User: The target is a bacterial polymerase beta nucleotidyltransferase domain-containing protein.

Target sequence: MLGLSETELLTLRKVFTKFDAIEEVILFGSRAFGTHQKASDVDLAIKGKNIDLDTLAKLKYILEEETNLPYFFDVVIYDKISDKALKMAIDEGGIKIYMQEFKYA

Starting binder: PPLTFEERVARLRRRVAETVAERAGYPATPEDVAEAEARTAAAAPLIESDDTRLDYAGKWLMRIVLKKAGGVGYEEIKAIVMREVNELLDEEQ

Folding the sequences together gives this model.
Amino acid sequence: MLGLSETELLTLRKVFTKFDAIEEVILFGSRAFGTHQKASDVDLAIKGKNIDLDTLAKLKYILEEETNLPYFFDVVIYDKISDKALKMAIDEGGIKIYMQEFKYA
Amino acid sequence: PPLTFEERVARLRRRVAETVAERAGYPATPEDVAEAEARTAAAAPLIESDDTRLDYAGKWLMRIVLKKAGGVGYEEIKAIVMREVNELLDEEQ
């Protein structure tokens, strides 16, 4: 649901698995609250250790240019959010769409 | 008589291009339309129905031309364009 098909969600998750630094991805915004329209952005908060702007840029490029998904993606690093209202919206209404598989040390 | 599916796709793309041109000042080029066609075709494994194909056709052209338009006030213009394109997509359903 979330205005995304199962195949679309699987496509997103395959991208996330390429990034060891990304431990969780939370969908937020209109799609999480059910107020979205067909072309609404896909708003993603990424959680993990040592996620930097280079990782963010690479993720956004792959999502927009390599997946064949016709959405704009708004991607933020959760731990770097300074807007308290945004962080609260993610905490209270965000939907976890990905969690990294356990990795052996 | 009702439009064929192909005629609906063509009309939707024209209306999307018109919206972006009016709001963002960027007239879509033949290369932009070809890119949108190619990206929609490449998305075939994601497309489960004719309704989804129509949505993707409109979304791809919008995304391509709006990103190329860019410029000052982009976020405000993007919001307006997305709202209007959503209306077009709803009309086609």

Advisor: All structures and outcomes here come from computation, not laboratory measurement.

User: The first step gives the binder threonine in place of both Ala42 and Pro45, and tyrosine in place of Arg63. What happens?

Advisor: The design ranks far lower. On helix 3, Arg63 forms a salt bridge with target Glu65 and hydrogen-bonds to the backbone of Glu64 and Tyr71. Tyrosine only rests against target Tyr71 and Phe72. The helix 2 threonines change little, so the lost polar links are the likelier cause.

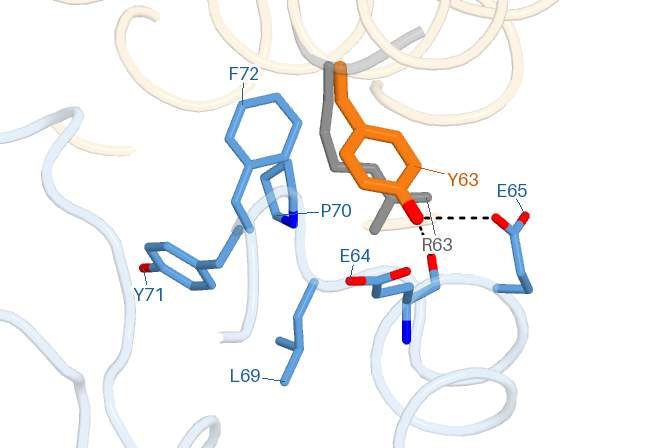
Tyrosine (orange) in place of binder Arg63 (gray), with target Glu64, Glu65, Tyr71 and Phe72 (blue). In every panel, a dashed line is a polar contact in that particular model; the description keeps to bonds found in a majority of the models.

User: What about glutamate in place of Lys67 and phenylalanine in place of Leu89?

Advisor: Predicted affinity falls sharply. In the starting binder, Lys67 pairs with target Glu64 and Glu65, while Leu89 on helix 4 meets target Lys38. The variant cannot be placed reliably, but repulsion between glutamates is plausible.

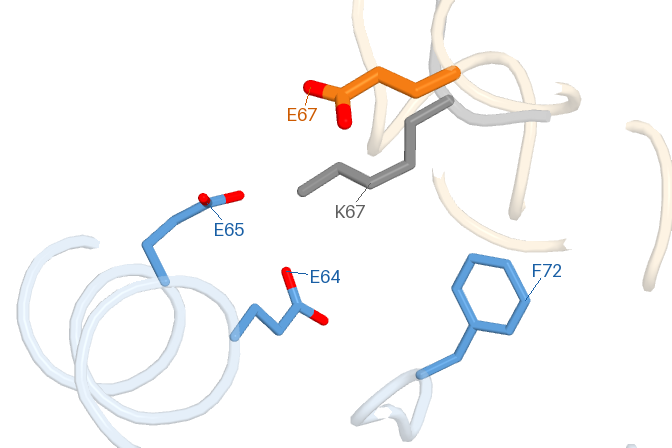
Glutamate in place of Lys67, with target Glu64, Glu65 and Phe72.

User: And lysine in place of Arg39, with tryptophan in place of Tyr74?

Advisor: The pair is predicted to be harmless, with no real gain, so the start remains the running best. Lysine gives up arginine's salt bridge and hydrogen bond to target Glu65, while tryptophan on helix 4 covers target Phe72 more fully. These effects may offset each other.

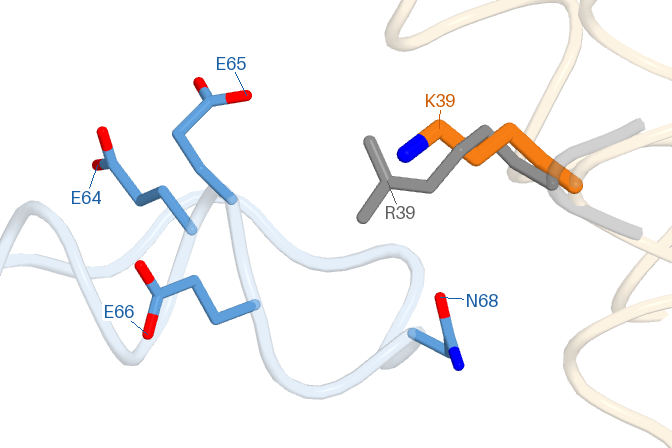
Lysine in place of Arg39, with target Glu65 and Asn68.

User: How about aspartate in place of Arg39, alanine in place of Leu46 and glutamate in place of Arg63?

Advisor: These swaps are predicted to destabilize the complex greatly, and no dependable arrangement emerges. Both arginines pair with target Glu65, which acids would probably repel. Alanine also shortens a side chain that lies against target Thr7, Asn68 and Leu69.

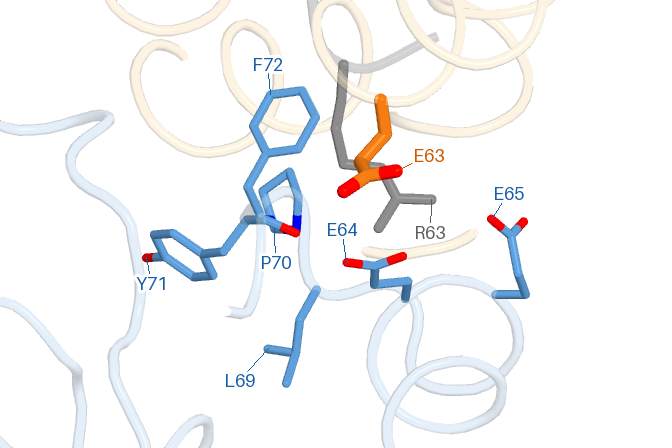
Glutamate in place of Arg63, overlaid on the earlier pose, with target Glu64 and Glu65.

User: What comes of phenylalanine in place of Leu46 and glutamate in place of Asn86?

Advisor: It ranks much lower. Phenylalanine adds contacts with target Glu8 and Thr11, but glutamate on helix 4 loses asparagine's hydrogen bond to the backbone of target Ala39. Binder Asp55 also loses its salt bridge to target Lys38. Broader contact apparently need not mean a better fit.

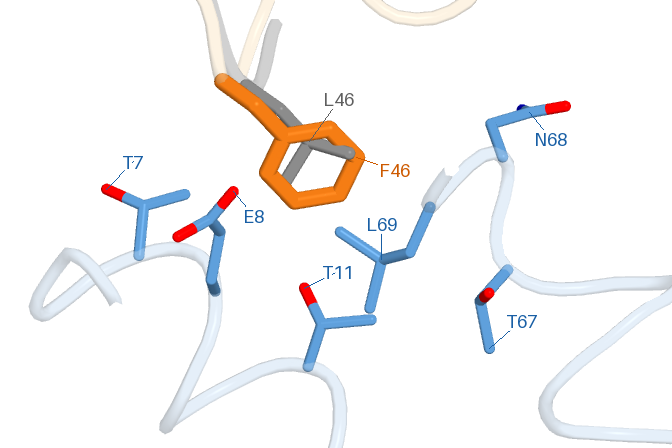
Phenylalanine in place of Leu46, with target Thr7, Glu8, Thr11 and Leu69.

User: Suppose lysine goes in place of Arg39, and alanine in place of both Leu46 and Met62?

Advisor: That is predicted to be very harmful. Ala46 no longer reaches target Asn68 or Leu69, Ala62 loses faint contacts, and Lys39 only grazes target Glu65. Since Lys39 is tolerated alongside Trp74, lost packing may be the larger problem.

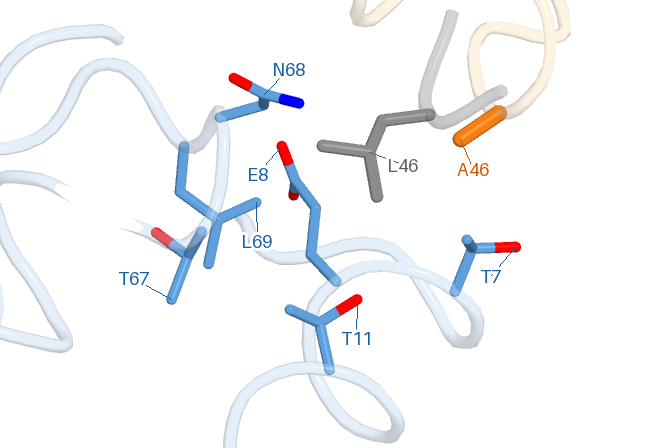
Alanine in place of Leu46, with target Thr7, Asn68 and Leu69.

User: What about histidine in place of Lys67 and tryptophan in place of Gln93?

Advisor: Predicted affinity falls steeply. Neither newcomer keeps a steady hold on the target. Histidine, shorter and mostly neutral, forfeits the salt bridges to target Glu64 and Glu65, and the binder's tail lets go of target Lys38.

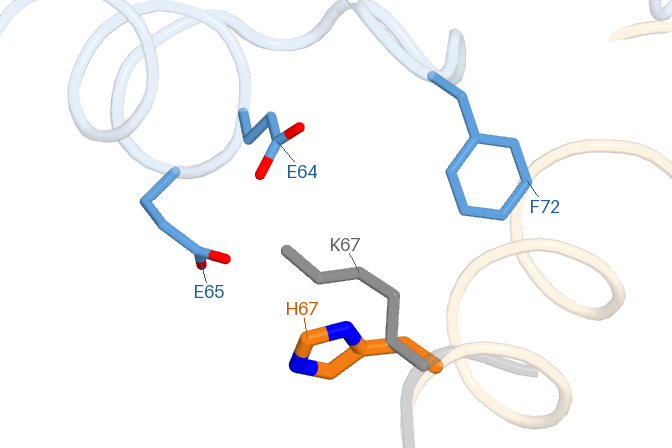
Histidine in place of Lys67, with target Glu64, Glu65 and Phe72.

User: And methionine in place of Ala42, tryptophan in place of Asp55 and asparagine in place of Gln93?

Advisor: This step ranks far lower. Its geometry is too uncertain to read, though removing Asp55 from helix 3 takes away a charge partner of target Lys38, which may contribute.

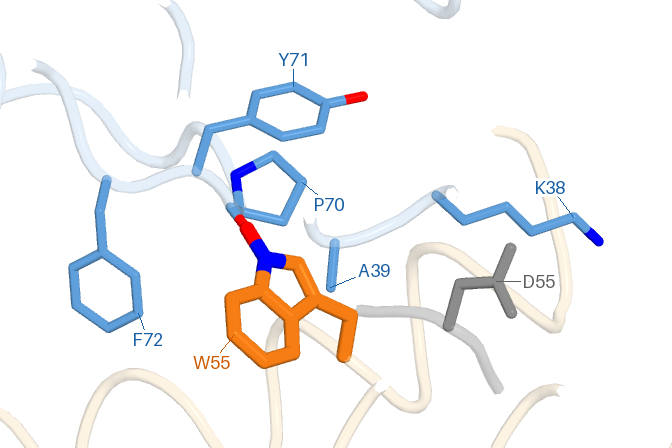
Tryptophan in place of Asp55, with target Lys38 and Tyr71.

User: How do alanine in place of Leu46, leucine in place of Asp55 and isoleucine in place of Lys59 fare?

Advisor: Together they are predicted to be strongly harmful, leaving the binder's position unresolved. The new side chains cannot reproduce the salt bridge and backbone hydrogen bond that Asp55 and Lys59 make with target Lys38, and trimming Leu46 probably costs packing too.

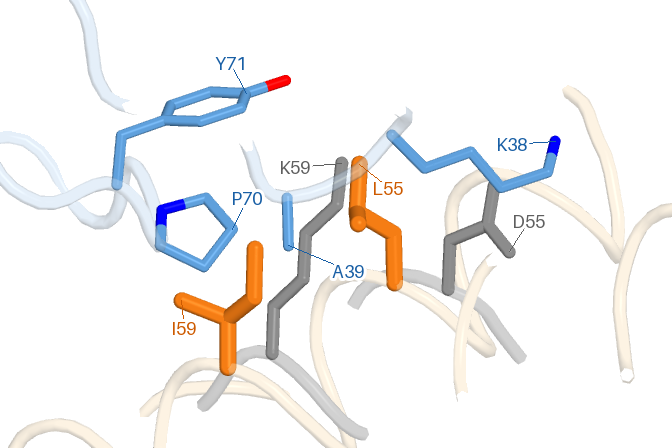
Isoleucine in place of Lys59 and leucine in place of Asp55, overlaid on the earlier pose, with target Lys38 and Tyr71.

User: What of lysine in place of Pro45, methionine in place of Arg63 and aspartate in place of Leu89?

Advisor: The variant ranks much lower, without a trustworthy placement. Methionine lacks the charged tip that engages target Glu65, and aspartate offers target Lys38 less nonpolar surface than leucine. Either could matter.

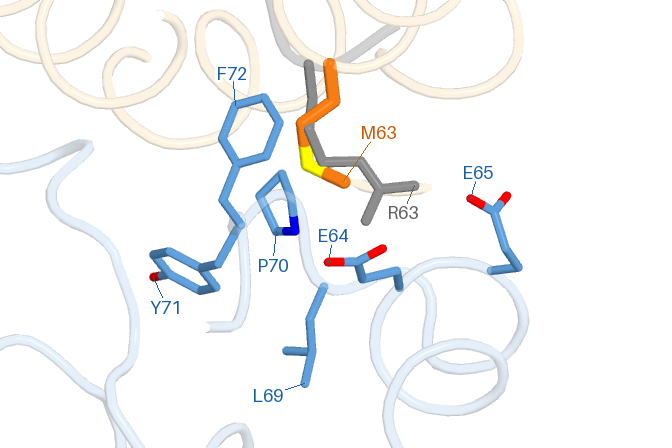
Methionine in place of Arg63, overlaid on the earlier pose, with target Glu64, Glu65 and Tyr71.

User: And lysine in place of both Arg63 and Ile77?

Advisor: Predicted affinity rises, and both swaps enter the running best. Lys63 forms a salt bridge with target Glu64 instead of Glu65, keeps the backbone hydrogen bond to Tyr71, and lies along Tyr71 and Phe72. Binder position 77, on helix 4, has no lasting target contact either way, though an indirect contribution remains possible.

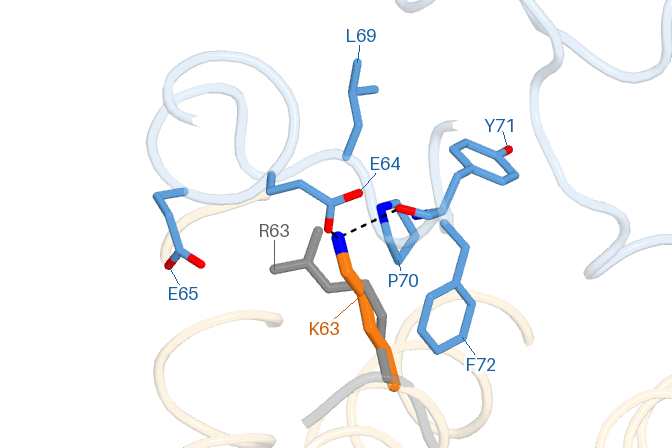
Lysine in place of Arg63, with target Glu64, Glu65, Tyr71 and Phe72.

User: From there, what about tryptophan in place of Asp55, glutamine in place of Lys67 and tyrosine in place of Gln93?

Advisor: They are predicted to destabilize the complex severely. Trp55 and Gln67 still touch the target, but the salt bridges to its Lys38 and Glu65 vanish, as does binder Lys63's bridge to target Glu64. Tyr93 merely brushes target Lys38. Packing seems a poor substitute for these charge pairs.

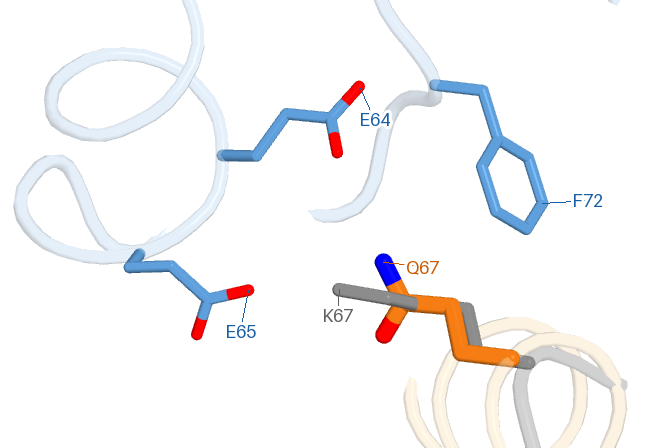
Glutamine in place of Lys67, with target Glu64, Glu65 and Phe72.

User: What happens with glycine in place of Ala43, tyrosine in place of Leu46 and tryptophan in place of Tyr56?

Advisor: The result ranks far lower. Tyr46 meets target Thr7 but misses Asn68 and Leu69, and Trp56 loses the hydrogen bond to target Glu8. Hydrogen bonds from binder Ala42 and Glu48 also disappear, and glycine may loosen helix 2.

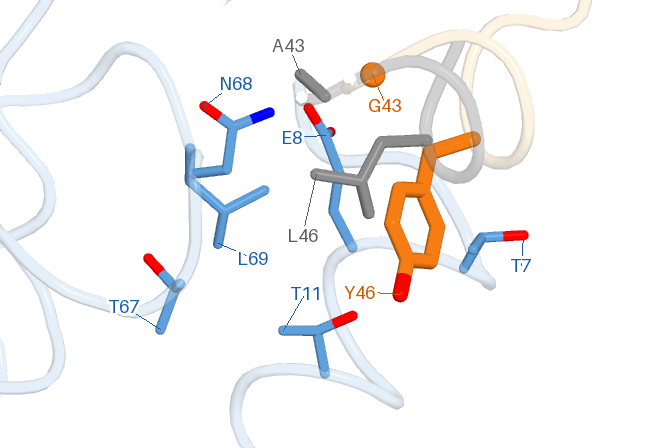
Tyrosine in place of Leu46 and glycine in place of Ala43, with target Thr7, Asn68 and Leu69.

User: How about lysine in place of Arg39 and alanine in place of Lys63?

Advisor: Predicted affinity falls. Alanine still touches target Phe72 but loses the salt bridge to Glu64 and the hydrogen bond to Tyr71. Arg39 only skims the target in this running best, so position 63 is the likelier cause.

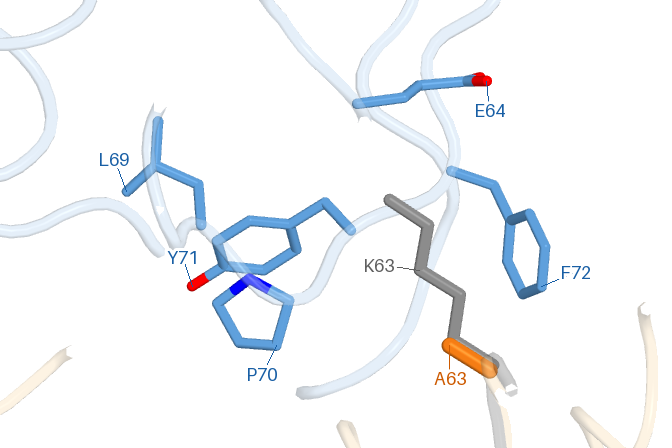
Alanine in place of Lys63, with target Glu64, Tyr71 and Phe72.

User: And isoleucine in place of Lys59, with arginine in place of both Trp60 and Glu87?

Advisor: This ranks higher and becomes the running best. On helix 3, Arg60 hydrogen-bonds to the backbone of target Asn68 and Leu69, where tryptophan offers only packing. Ile59 gives up lysine's hydrogen bonds but stays against target Ala39, Pro70 and Tyr71, a plausible home for a nonpolar group. Arg87 makes no persistent target contact. No swap earns sole credit, but Ile59, earlier part of a losing set, is evidently acceptable in this company.

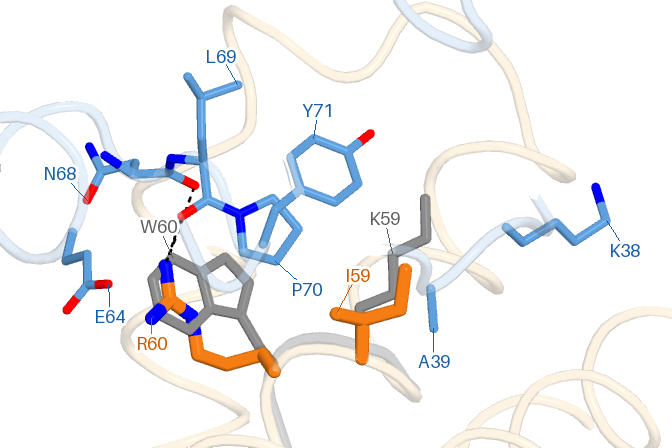
Isoleucine in place of Lys59 and arginine in place of Trp60, with target Ala39, Asn68, Leu69 and Pro70.

User: What about leucine in place of both Phe5 and Arg13, and arginine in place of Lys63?

Advisor: The ranking is essentially unchanged, so the running best stays. The helix 1 leucines lie outside the interface. Arg63 keeps the hydrogen bond to target Tyr71 and adds one to the backbone of Glu64, suggesting either long, positive side chain serves here.

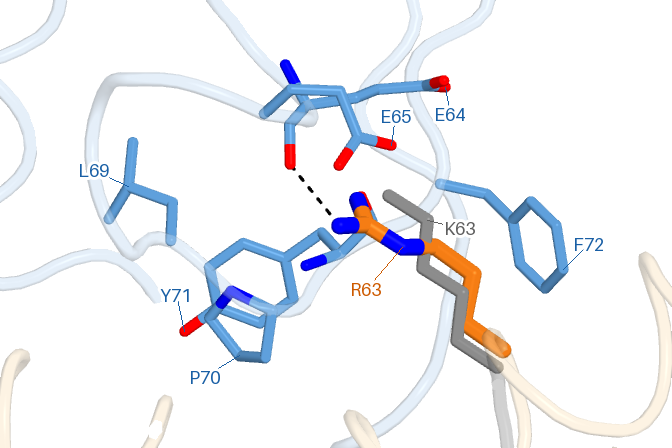
Arginine in place of Lys63, with target Glu64, Tyr71 and Phe72.

User: And glutamine in place of Arg39, with phenylalanine in place of Pro45?

Advisor: Predicted affinity falls a long way. Glutamine loses the salt bridge and hydrogen bond that Arg39 makes with target Glu65 in this running best, and phenylalanine finds no steady partner. Binder Ala42 and Glu48 lose hydrogen bonds to target Asn68 and Thr7, perhaps because helix 2 shifts.

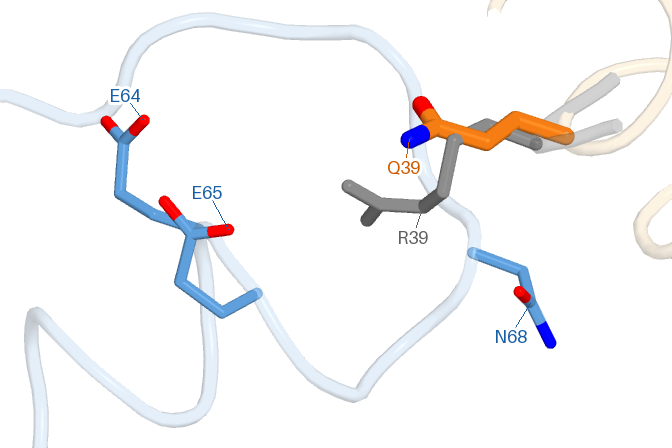
Glutamine in place of Arg39, with target Glu64, Glu65 and Asn68.

User: Which design is best overall?

Advisor: The one carrying Ile59, Arg60, Lys63, Lys77 and Arg87. It ranks far higher than the start, with a confidently predicted interface.

Its sequence: PPLTFEERVARLRRRVAETVAERAGYPATPEDVAEAEARTAAAAPLIESDDTRLDYAGIRLMKIVLKKAGGVGYEEKKAIVMREVNRLLDEEQ

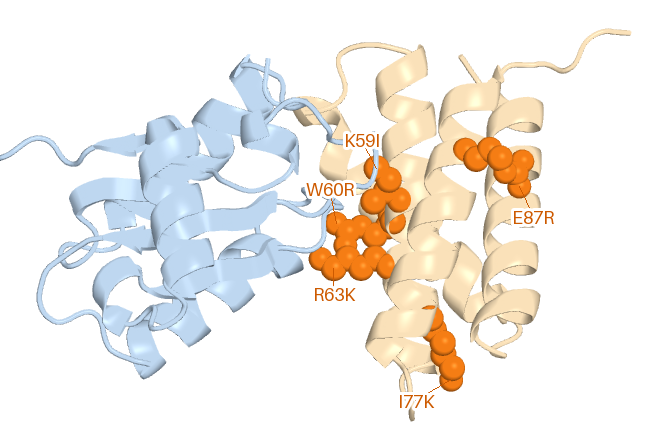
The whole final complex, target pale blue and binder pale orange, with side chains changed from the start as orange spheres.

User: What does this target want from a binder?

Advisor: The predictions favor long, positive side chains at binder positions 39, 63 and 67, near target Glu64 and Glu65. Binder Asp55 and Lys78 add charge pairs with target Lys38 and Asp41.

Along the target's loops, they favor backbone hydrogen bonds alongside close packing. Binder Arg60 bonds to target Asn68 and Leu69, and binder Asn86 to target Lys38 and Ala39. The binder's medium-sized Leu46 fits against target Thr7 and Leu69, its Tyr56 and Ile59 cover target Pro70, and its nonpolar Met62, Leu66 and Met82 surround target Phe72.

Because every step combines swaps, lessons about single positions remain inferences. Still, the predictions argue against acidic or neutral replacements at binder positions 39, 63 and 67, alanine or aromatics at 46, and trading Asp55's charge for hydrophobic bulk.